# Editing a minibinder against an ImmA/IrrE family metallo-endopeptidase

The target is an ImmA/IrrE family metallo-endopeptidase from Synergistota.

Target sequence: MLPKTSREEEVEDLLEEQYPEPPARLPEWAVSEAAEWRLLDDFDILAKAEERTGLSLDIKRVALPSGVWGIHLVRGERGRIFINSMLPLLWRRFALFHELYHLLYHTKGARFWSRSFVSMESFENRADTFAWAALWPEWEEGQYRDWDGEESWPC

Starting binder sequence: HIWEIGDSVQTVGLNRKQYKVLAKNLVRRAVHVIEGQPDLSKAEKKELMKQARAQAKALVASAPQ

Modelled complex:
């Protein structure tokens, strides 16, 4: 007899990190919005985000459990981003672009959860789509390197 | 004018049971991040935890069947 209890649910973690597949194509809104962020290093991303949003931003890497890639806290002119340090570099950059989208959306003054046409799922899907568009040259480069060299190396 | 919390989670390939585990991980890690912020009042921390739990509920509600 195996009744499910809250103890079981409270101690269980995900066993294995899984990575998403790229979309078949990128919508034009995402490419347009993401183009200025492509191939910037983390410092340039942070500086540009501060200029664009007016926020004072802090980014930290912290170990987070499987499946949780990033967390952000925002209030007024301050923002803090925490990226899961257990992710490979490429996916840490994906998570950073995902969180960046959330910050950019907030500085435009939009509220979305219960009063907009954008659902929570649609909002998260937009952040992922933006992140793919921003990451695209880095992801493609990794694919080309695997093809050209016959030897692979991390992205 | 209040603190807001948001999260990035990876859901690819997860079943409904794993969505529930992910939601618990989300709340568990949100607790640690929020508690580590020295400039938050008790009321602000409580509000952020309320937001985190609501987001975790929404995540489970979006799980595939």
């Amino acid at each position: 007899m195996l009744p499910k209890t809250s103890r079981e649910e409270e101690v269980e973690d995900l066993l294995e990190e899984q990575y998403p597949e790229p979309p078949a194509r990128l919508p034009e809104w995402a490419v347009s919005e993401a183009a200025e962020w492509r191939l910037l290093d983390d410092f340039d991303i942070l500086a540009k985000a501060e200029e664009r949003t007016g926020l004072s931003l802090d980014i930290k890497r912290v170990a987070l459990p499987s499946g949780v890639w990033g967390i952000h806290l925002v209030r007024g002119e301050r923002g803090r981003i925490f990226i899961n340090s257990m992710l490979p570099l490429l996916w840490r950059r994906f998570a950073l672009f995902h969180e960046l989208y959330h910050l950019l959306y907030h500085t435009k003054g939009a509220r979305f959860w219960s009063r907009s046409f954008v659902s929570m799922e649609s909002f998260e899907n937009r952040a992922d789509t933006f992140a793919w568009a921003a990451l695209w040259p880095e992801w493609e480069e990794g694919q080309y390197r695997d093809w050209d060299g016959e030897e692979s190396w991390p992205c | 004018h209040i603190w807001e919390i948001g999260d990035s989670v990876q859901t690819v390939g997860l079943n409904r049971k794993q969505y529930k585990v992910l939601a618990k991980n989300l709340v568990r890690r949100a607790v640690h991040v929020i508690e580590g912020q020295p400039d938050l009042s008790k009321a602000e921390k409580k509000e952020l935890m309320k937001q985190a739990r609501a987001q975790a509920k929404a995540l489970v509600a979006s799980a595939p069947q």

Every structure and outcome here comes from computational prediction rather than measurement.

## K24->R and L48->I

Is the mutant with K24->R and L48->I predicted to bind less well than the starting design? Yes, less well, so the starting design remains the current lead.

K24, in the binder's first helix, has no consistent partner on the target, while L48, in its second helix, only grazes target L73. The mutant cannot be placed reliably on the target, so there are no new contacts to show which edit matters.

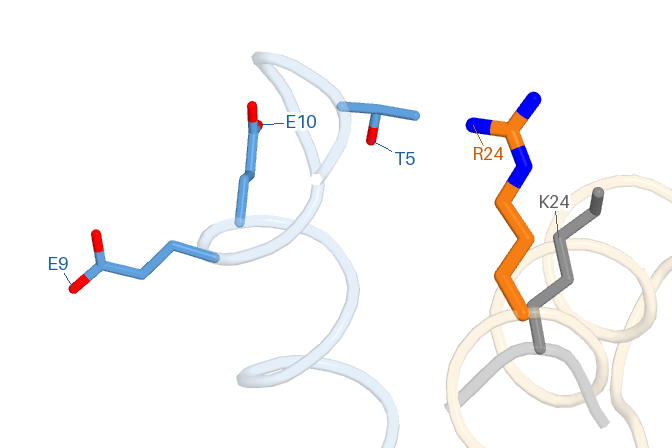
K24->R with target T5, E9 and E10, showing the old side chain in gray, the new one in orange and target residues in blue. The close-ups each come from a single predicted structure, whose polar contacts are dashed; the discussion ignores those that don't recur across predictions.

## L48->I

If L48->I were the only difference from the current lead, would predicted binding remain the same? No, it would decrease, and L48 stays.

Again the binder has no reliable placement, so this edit is harmful even without K24->R. Leucine's faint contact with target L73 hardly explains that. Isoleucine branches closer to the backbone and may fit the binder's own helix less comfortably.

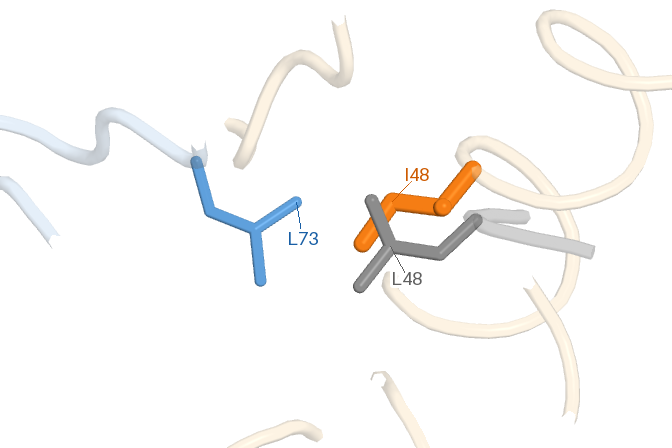
L48->I beside target L73.

## D7->I

Would D7->I be expected to disrupt binding? No, it greatly enhances predicted binding, and this mutant becomes the current lead.

Position 7 lies in the binder strand that pairs with a target strand. Aspartate only brushes target G70, I71, H72, E99 and E124, whereas isoleucine packs against target I71. Binder S8 loses its packing on target W69. The gain plausibly comes from adding a hydrophobic contact while removing a negative charge near the target's glutamates.

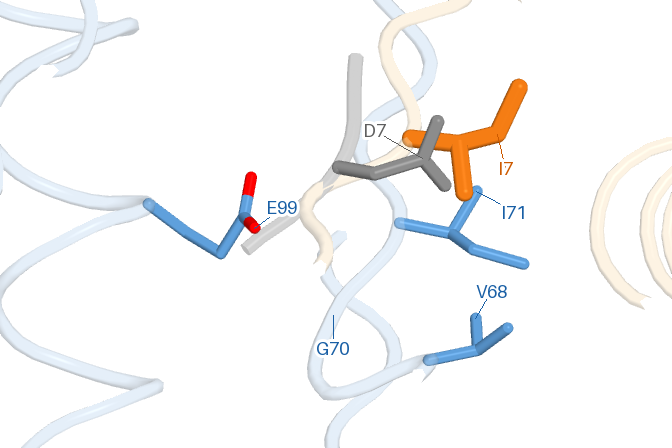
D7->I with target V68, G70, I71 and E99.

## V9->Y

Does V9->Y leave modelled binding unchanged? No, it goes down, and the edit is dropped.

Further along the binder strand, V9 rests against target V68. Tyrosine makes only glancing contact with target G67, V68 and W69. Its ring is probably too large to settle where valine does.

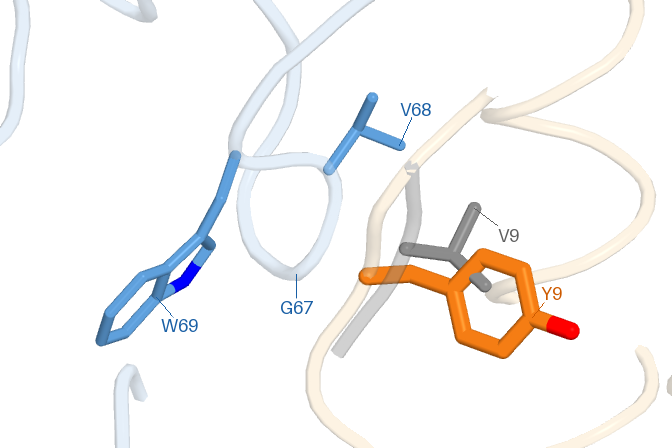
V9->Y with target G67, V68 and W69.

## L22->V

Is the L22->V mutant expected to bind less well than the current lead? Yes, it is weaker in the prediction, so leucine stays.

From the binder's first helix, both side chains lie against target G67, so the contacts alone do not explain the loss. Valine is shorter and less suited to helices, and may fill this space less well.

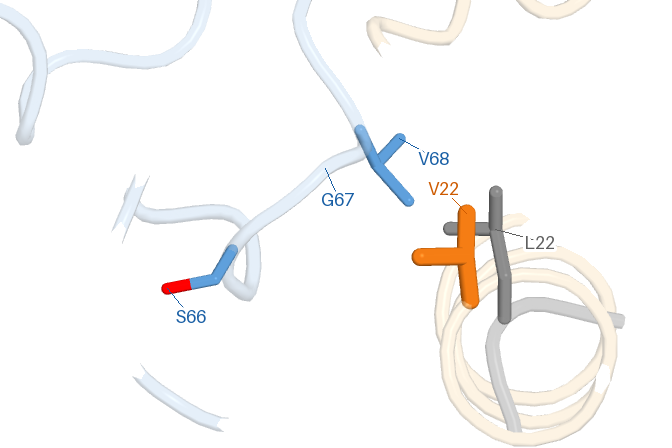
L22->V with target S66, G67 and V68.

## Q18->Y

If Q18->Y were the only change to the current lead, would computed binding stay the same? No, it would fall sharply, and glutamine is retained.

Binder Q18, in the first helix, has no persistent target contact, while tyrosine reaches target L14. The added contact does not account for the loss, though a bulky ring might interfere with how this target loop sits against the helix.

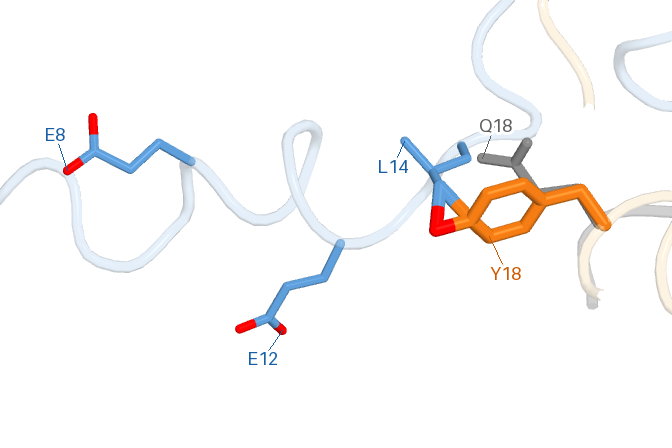
Binder Q18->Y with target E8, E12 and L14.

## V33->W

Would V33->W disrupt predicted binding? Yes, severely, and the edit is discarded.

V33, in the binder's first helix, meets target I71 and F82. Tryptophan touches these plus target V62, L64 and P65, but the binder shifts position. Binder Q10 gains packing on target L15 and hydrogen bonds to the backbone of target L15 and Q18. Meanwhile, binder Q10, L22 and N25 lose their packing on target P20, G67 and P65, respectively. The large ring seems to pry the binder out of a better fit.

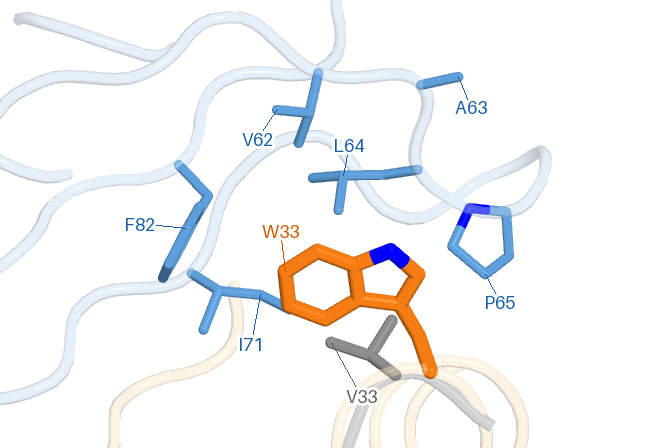
V33->W, with the old binder overlaid on the new pose, among target V62, L64, P65, I71 and F82.

## V9->L

Does V9->L leave predicted binding unchanged? No, it drops steeply, so V9 remains.

Leucine still packs against target V68, so the cause is not a lost partner. Taken with the tyrosine mutant, this suggests that hydrophobicity is not enough here: valine's compact, beta-branched shape probably suits both the strand and the available room.

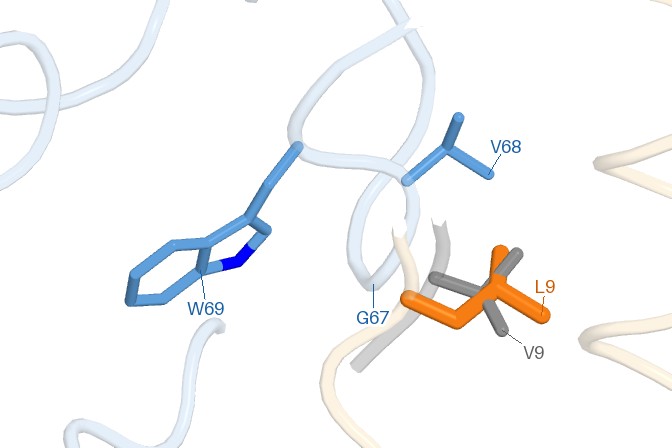
V9->L with target G67, V68 and W69.

## L22->Q

Is the L22->Q mutant predicted to bind less well than the current lead? Yes, far less well, and it is set aside.

Glutamine keeps leucine's contact with target G67, hydrogen bonds to that residue's backbone and also touches target L15. Binder Q10, however, loses its packing on target P20. A likely reading is that the new hydrogen bond cannot repay the cost of taking a polar amide out of water.

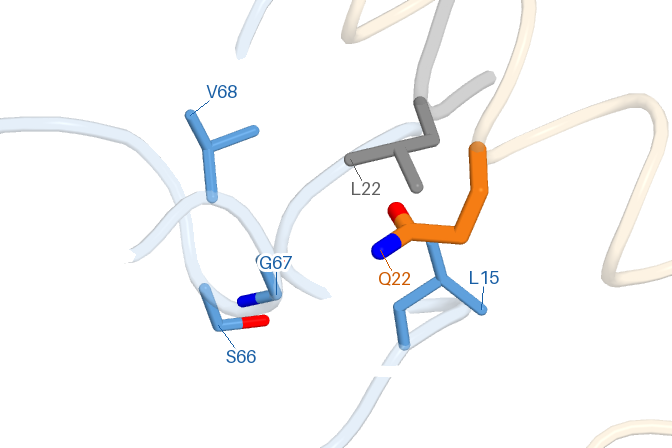
L22->Q with target L15, S66, G67 and V68.

## Q10->N

If Q10->N were the only difference from the current lead, would modelled binding remain the same? No, it would increase, making this mutant the current lead.

In the loop after the binder strand, Q10 packs against target P20 and W69 and forms a backbone hydrogen bond with target G67. Asparagine gives up P20, keeps the others, and adds hydrogen bonds to target E17 and the backbone of target Q18. Binder V12 also gains contact with target Q18. The shorter side chain appears to hold its amide at a better distance from this target loop.

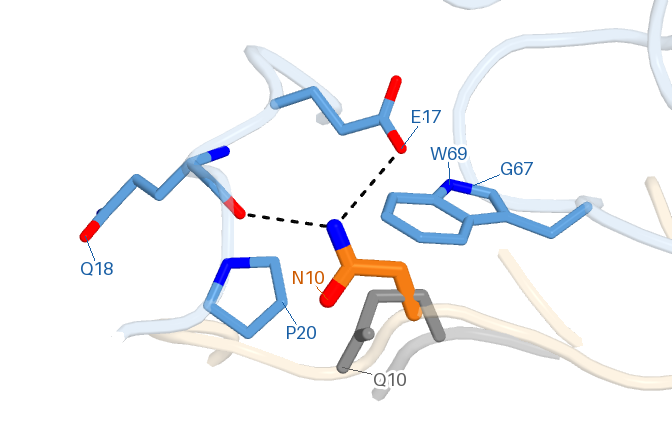
Q10->N with target E17, Q18, P20, G67 and W69.

## W3->L and H32->K

Would W3->L and H32->K together be expected to disrupt binding? No, they enhance predicted binding, and both enter the current lead.

On the binder strand, W3 spans target L73, V74, R75 and R80, while leucine touches only R75. Binder position 32, in the first helix, has no stable target contact before or after.

Elsewhere, binder I2 gains packing on target V74 and a backbone hydrogen bond with target G76, and binder E4 gains a hydrogen bond to target H72. Binder I5 and V33 lose their packing on target L73 and I71, respectively. A smaller residue 3 may let the strand's beginning lie closer to the target, but neither edit is tested alone, so neither can take the credit.

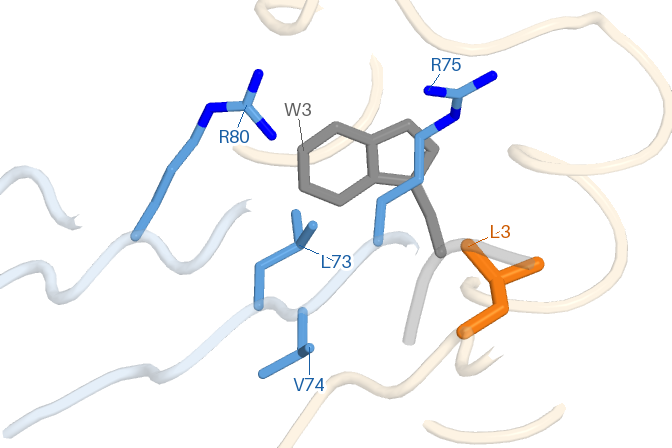
W3->L with target L73, V74, R75 and R80.

## L22->M

Does L22->M leave computed binding unchanged? Yes, essentially, and the current lead keeps leucine.

Binder L22 now rests against target L15 and G67. Methionine touches target L14 and G67, and binder V21 loses contact with target L15. Alongside valine and glutamine, this suggests that the position prefers a fairly long, nonpolar side chain comfortable in a helix.

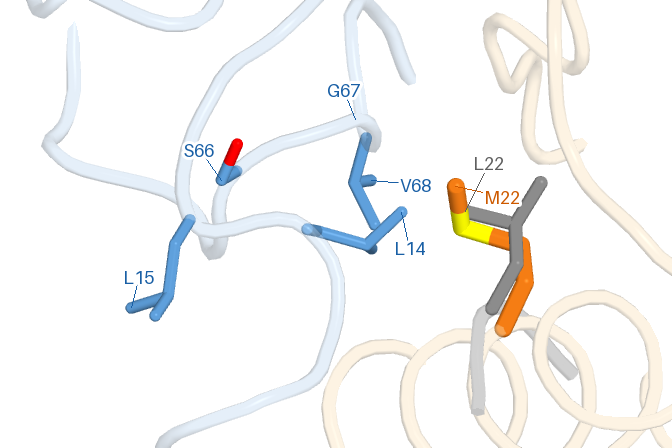
L22->M with target L14, L15 and G67.

## N10->F

Is the N10->F mutant expected to bind less well than the current lead? Yes, less well, so asparagine stays.

Phenylalanine preserves the backbone bond to target G67 and spreads over target Q18, Y19, P20 and W69, but forfeits the hydrogen bonds to target E17 and Q18. Binder V12 loses its packing on target Q18 and P20, and binder V21 trades target D13 for V11. The ring's extra packing apparently cannot replace what is lost.

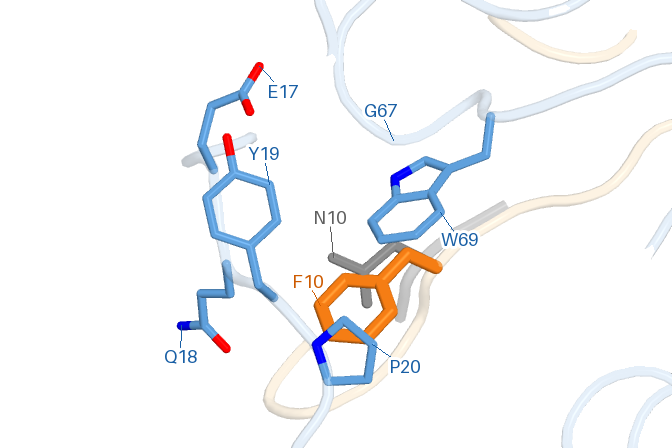
N10->F with target E17, Q18, Y19, P20 and W69.

## N10->H

If N10->H were the only change, would predicted binding hold steady? No, it would decrease, and the edit is not kept.

Histidine retains the bonds to the backbone of target Q18 and G67 and packs against target Y19, P20 and W69, but lacks the bond to target E17. Other contacts rearrange: binder L14 and Q18 now meet target L14, binder Q18 and V21 leave target L15, and V21 also leaves target D13. Both rings tried here lose the E17 bond, hinting that it is part of asparagine's advantage.

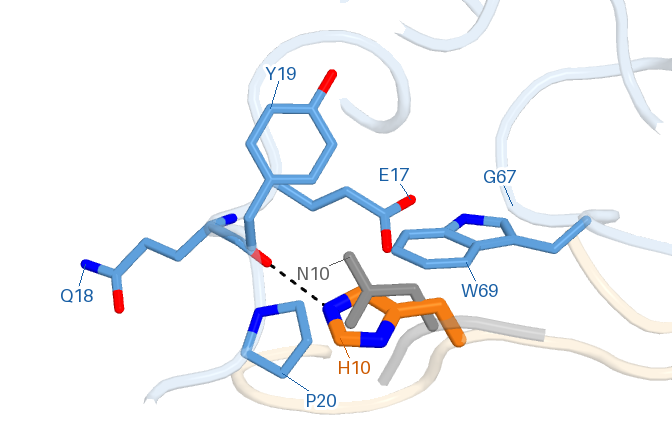
N10->H with target E17, Q18, Y19, P20 and W69.

## I2->V

Would I2->V disrupt modelled binding? No, it looks undisturbed, though with no clear gain I2 stays.

Just before the binder strand, either residue packs against target V74 and makes a backbone hydrogen bond with target G76. Isoleucine's extra carbon seems to contribute little.

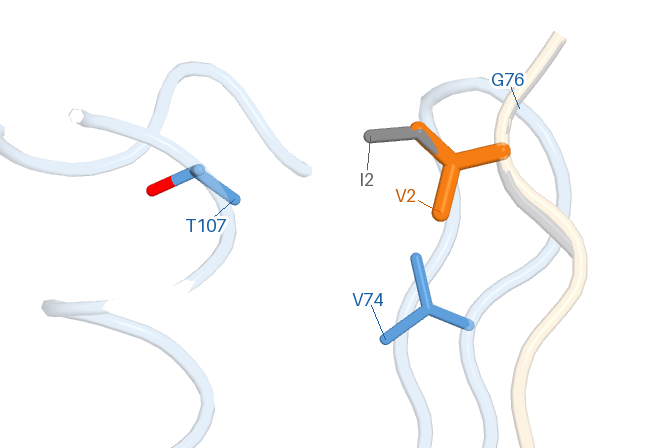
I2->V with target V74, G76 and T107.

## K24->H and R28->F

Do K24->H and R28->F leave predicted binding unchanged? Yes, more or less, and neither is carried forward.

Both sit in the binder's first helix. K24 skims target D13, while histidine finds no lasting partner. R28 lies against target V11, whereas phenylalanine meets target E8, and binder V21 loses contact with target D13. These contacts may be peripheral, although opposing effects of the edits could also cancel.

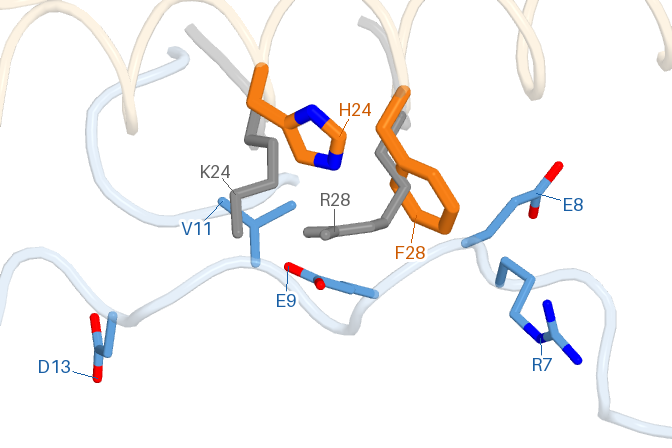
K24->H and R28->F with target E8, V11 and D13.

## E4->I and D39->P

Is the mutant with E4->I and D39->P predicted to bind less well than the current lead? No, about as well, and the current lead stands.

In the binder strand, isoleucine loses E4's hydrogen bonds to target H72 and H106 and its packing on H106, but keeps the backbone pairing with target V74. In the loop between the binder's helices, proline gives up D39's salt bridges to target R78 and R80 and only brushes target R75. Binder I5 regains contact with target L73. The lost polar contacts may be worth little in competition with water, or other effects of the pair may offset them.

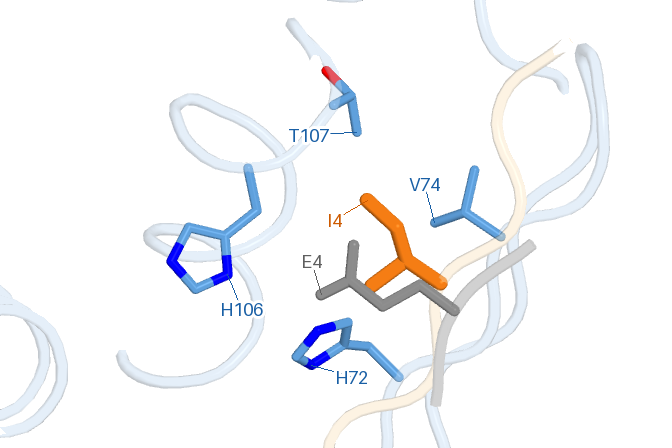
E4->I with target H72, V74, H106 and T107.

## The design with W3->L, D7->I, Q10->N and H32->K

The best design overall carries these four edits and is predicted to bind far better than the start, with a confidently modelled interface.

Final binder sequence: HILEIGISVNTVGLNRKQYKVLAKNLVRRAVKVIEGQPDLSKAEKKELMKQARAQAKALVASAPQ

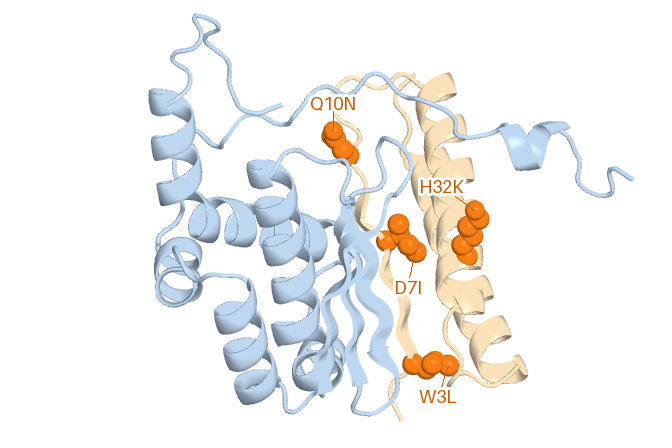
The final complex, with the target in pale blue, the binder in pale orange and the side chains from W3->L, D7->I, Q10->N and H32->K as orange spheres.

## What this target wants from a binder

The predictions favor a binder strand whose backbone pairs with the target from G67 to G76. Along it, they favor beta-branched hydrophobic residues: binder I7 against target I71, and binder V9 against target V68. In the following loop they prefer a short amide, binder N10, which hydrogen bonds to target E17 and the backbone of target Q18.

On the binder's first helix, they favor leucine or methionine at 22, against target G67, and compact valine at 33, against target F82. Binder L3 and K32 are favored as a pair. Valine is tolerated at binder position 2, as are the paired edits at 24 and 28 and at 4 and 39.

In the binder, the predictions argue against aspartate at 7, leucine or tyrosine at 9, phenylalanine or histidine at 10, tyrosine at 18, valine or glutamine at 22, tryptophan at 33 and isoleucine at 48. Several of these add contacts yet lower predicted binding, so a side chain's fit appears to matter more than how much of the target it touches.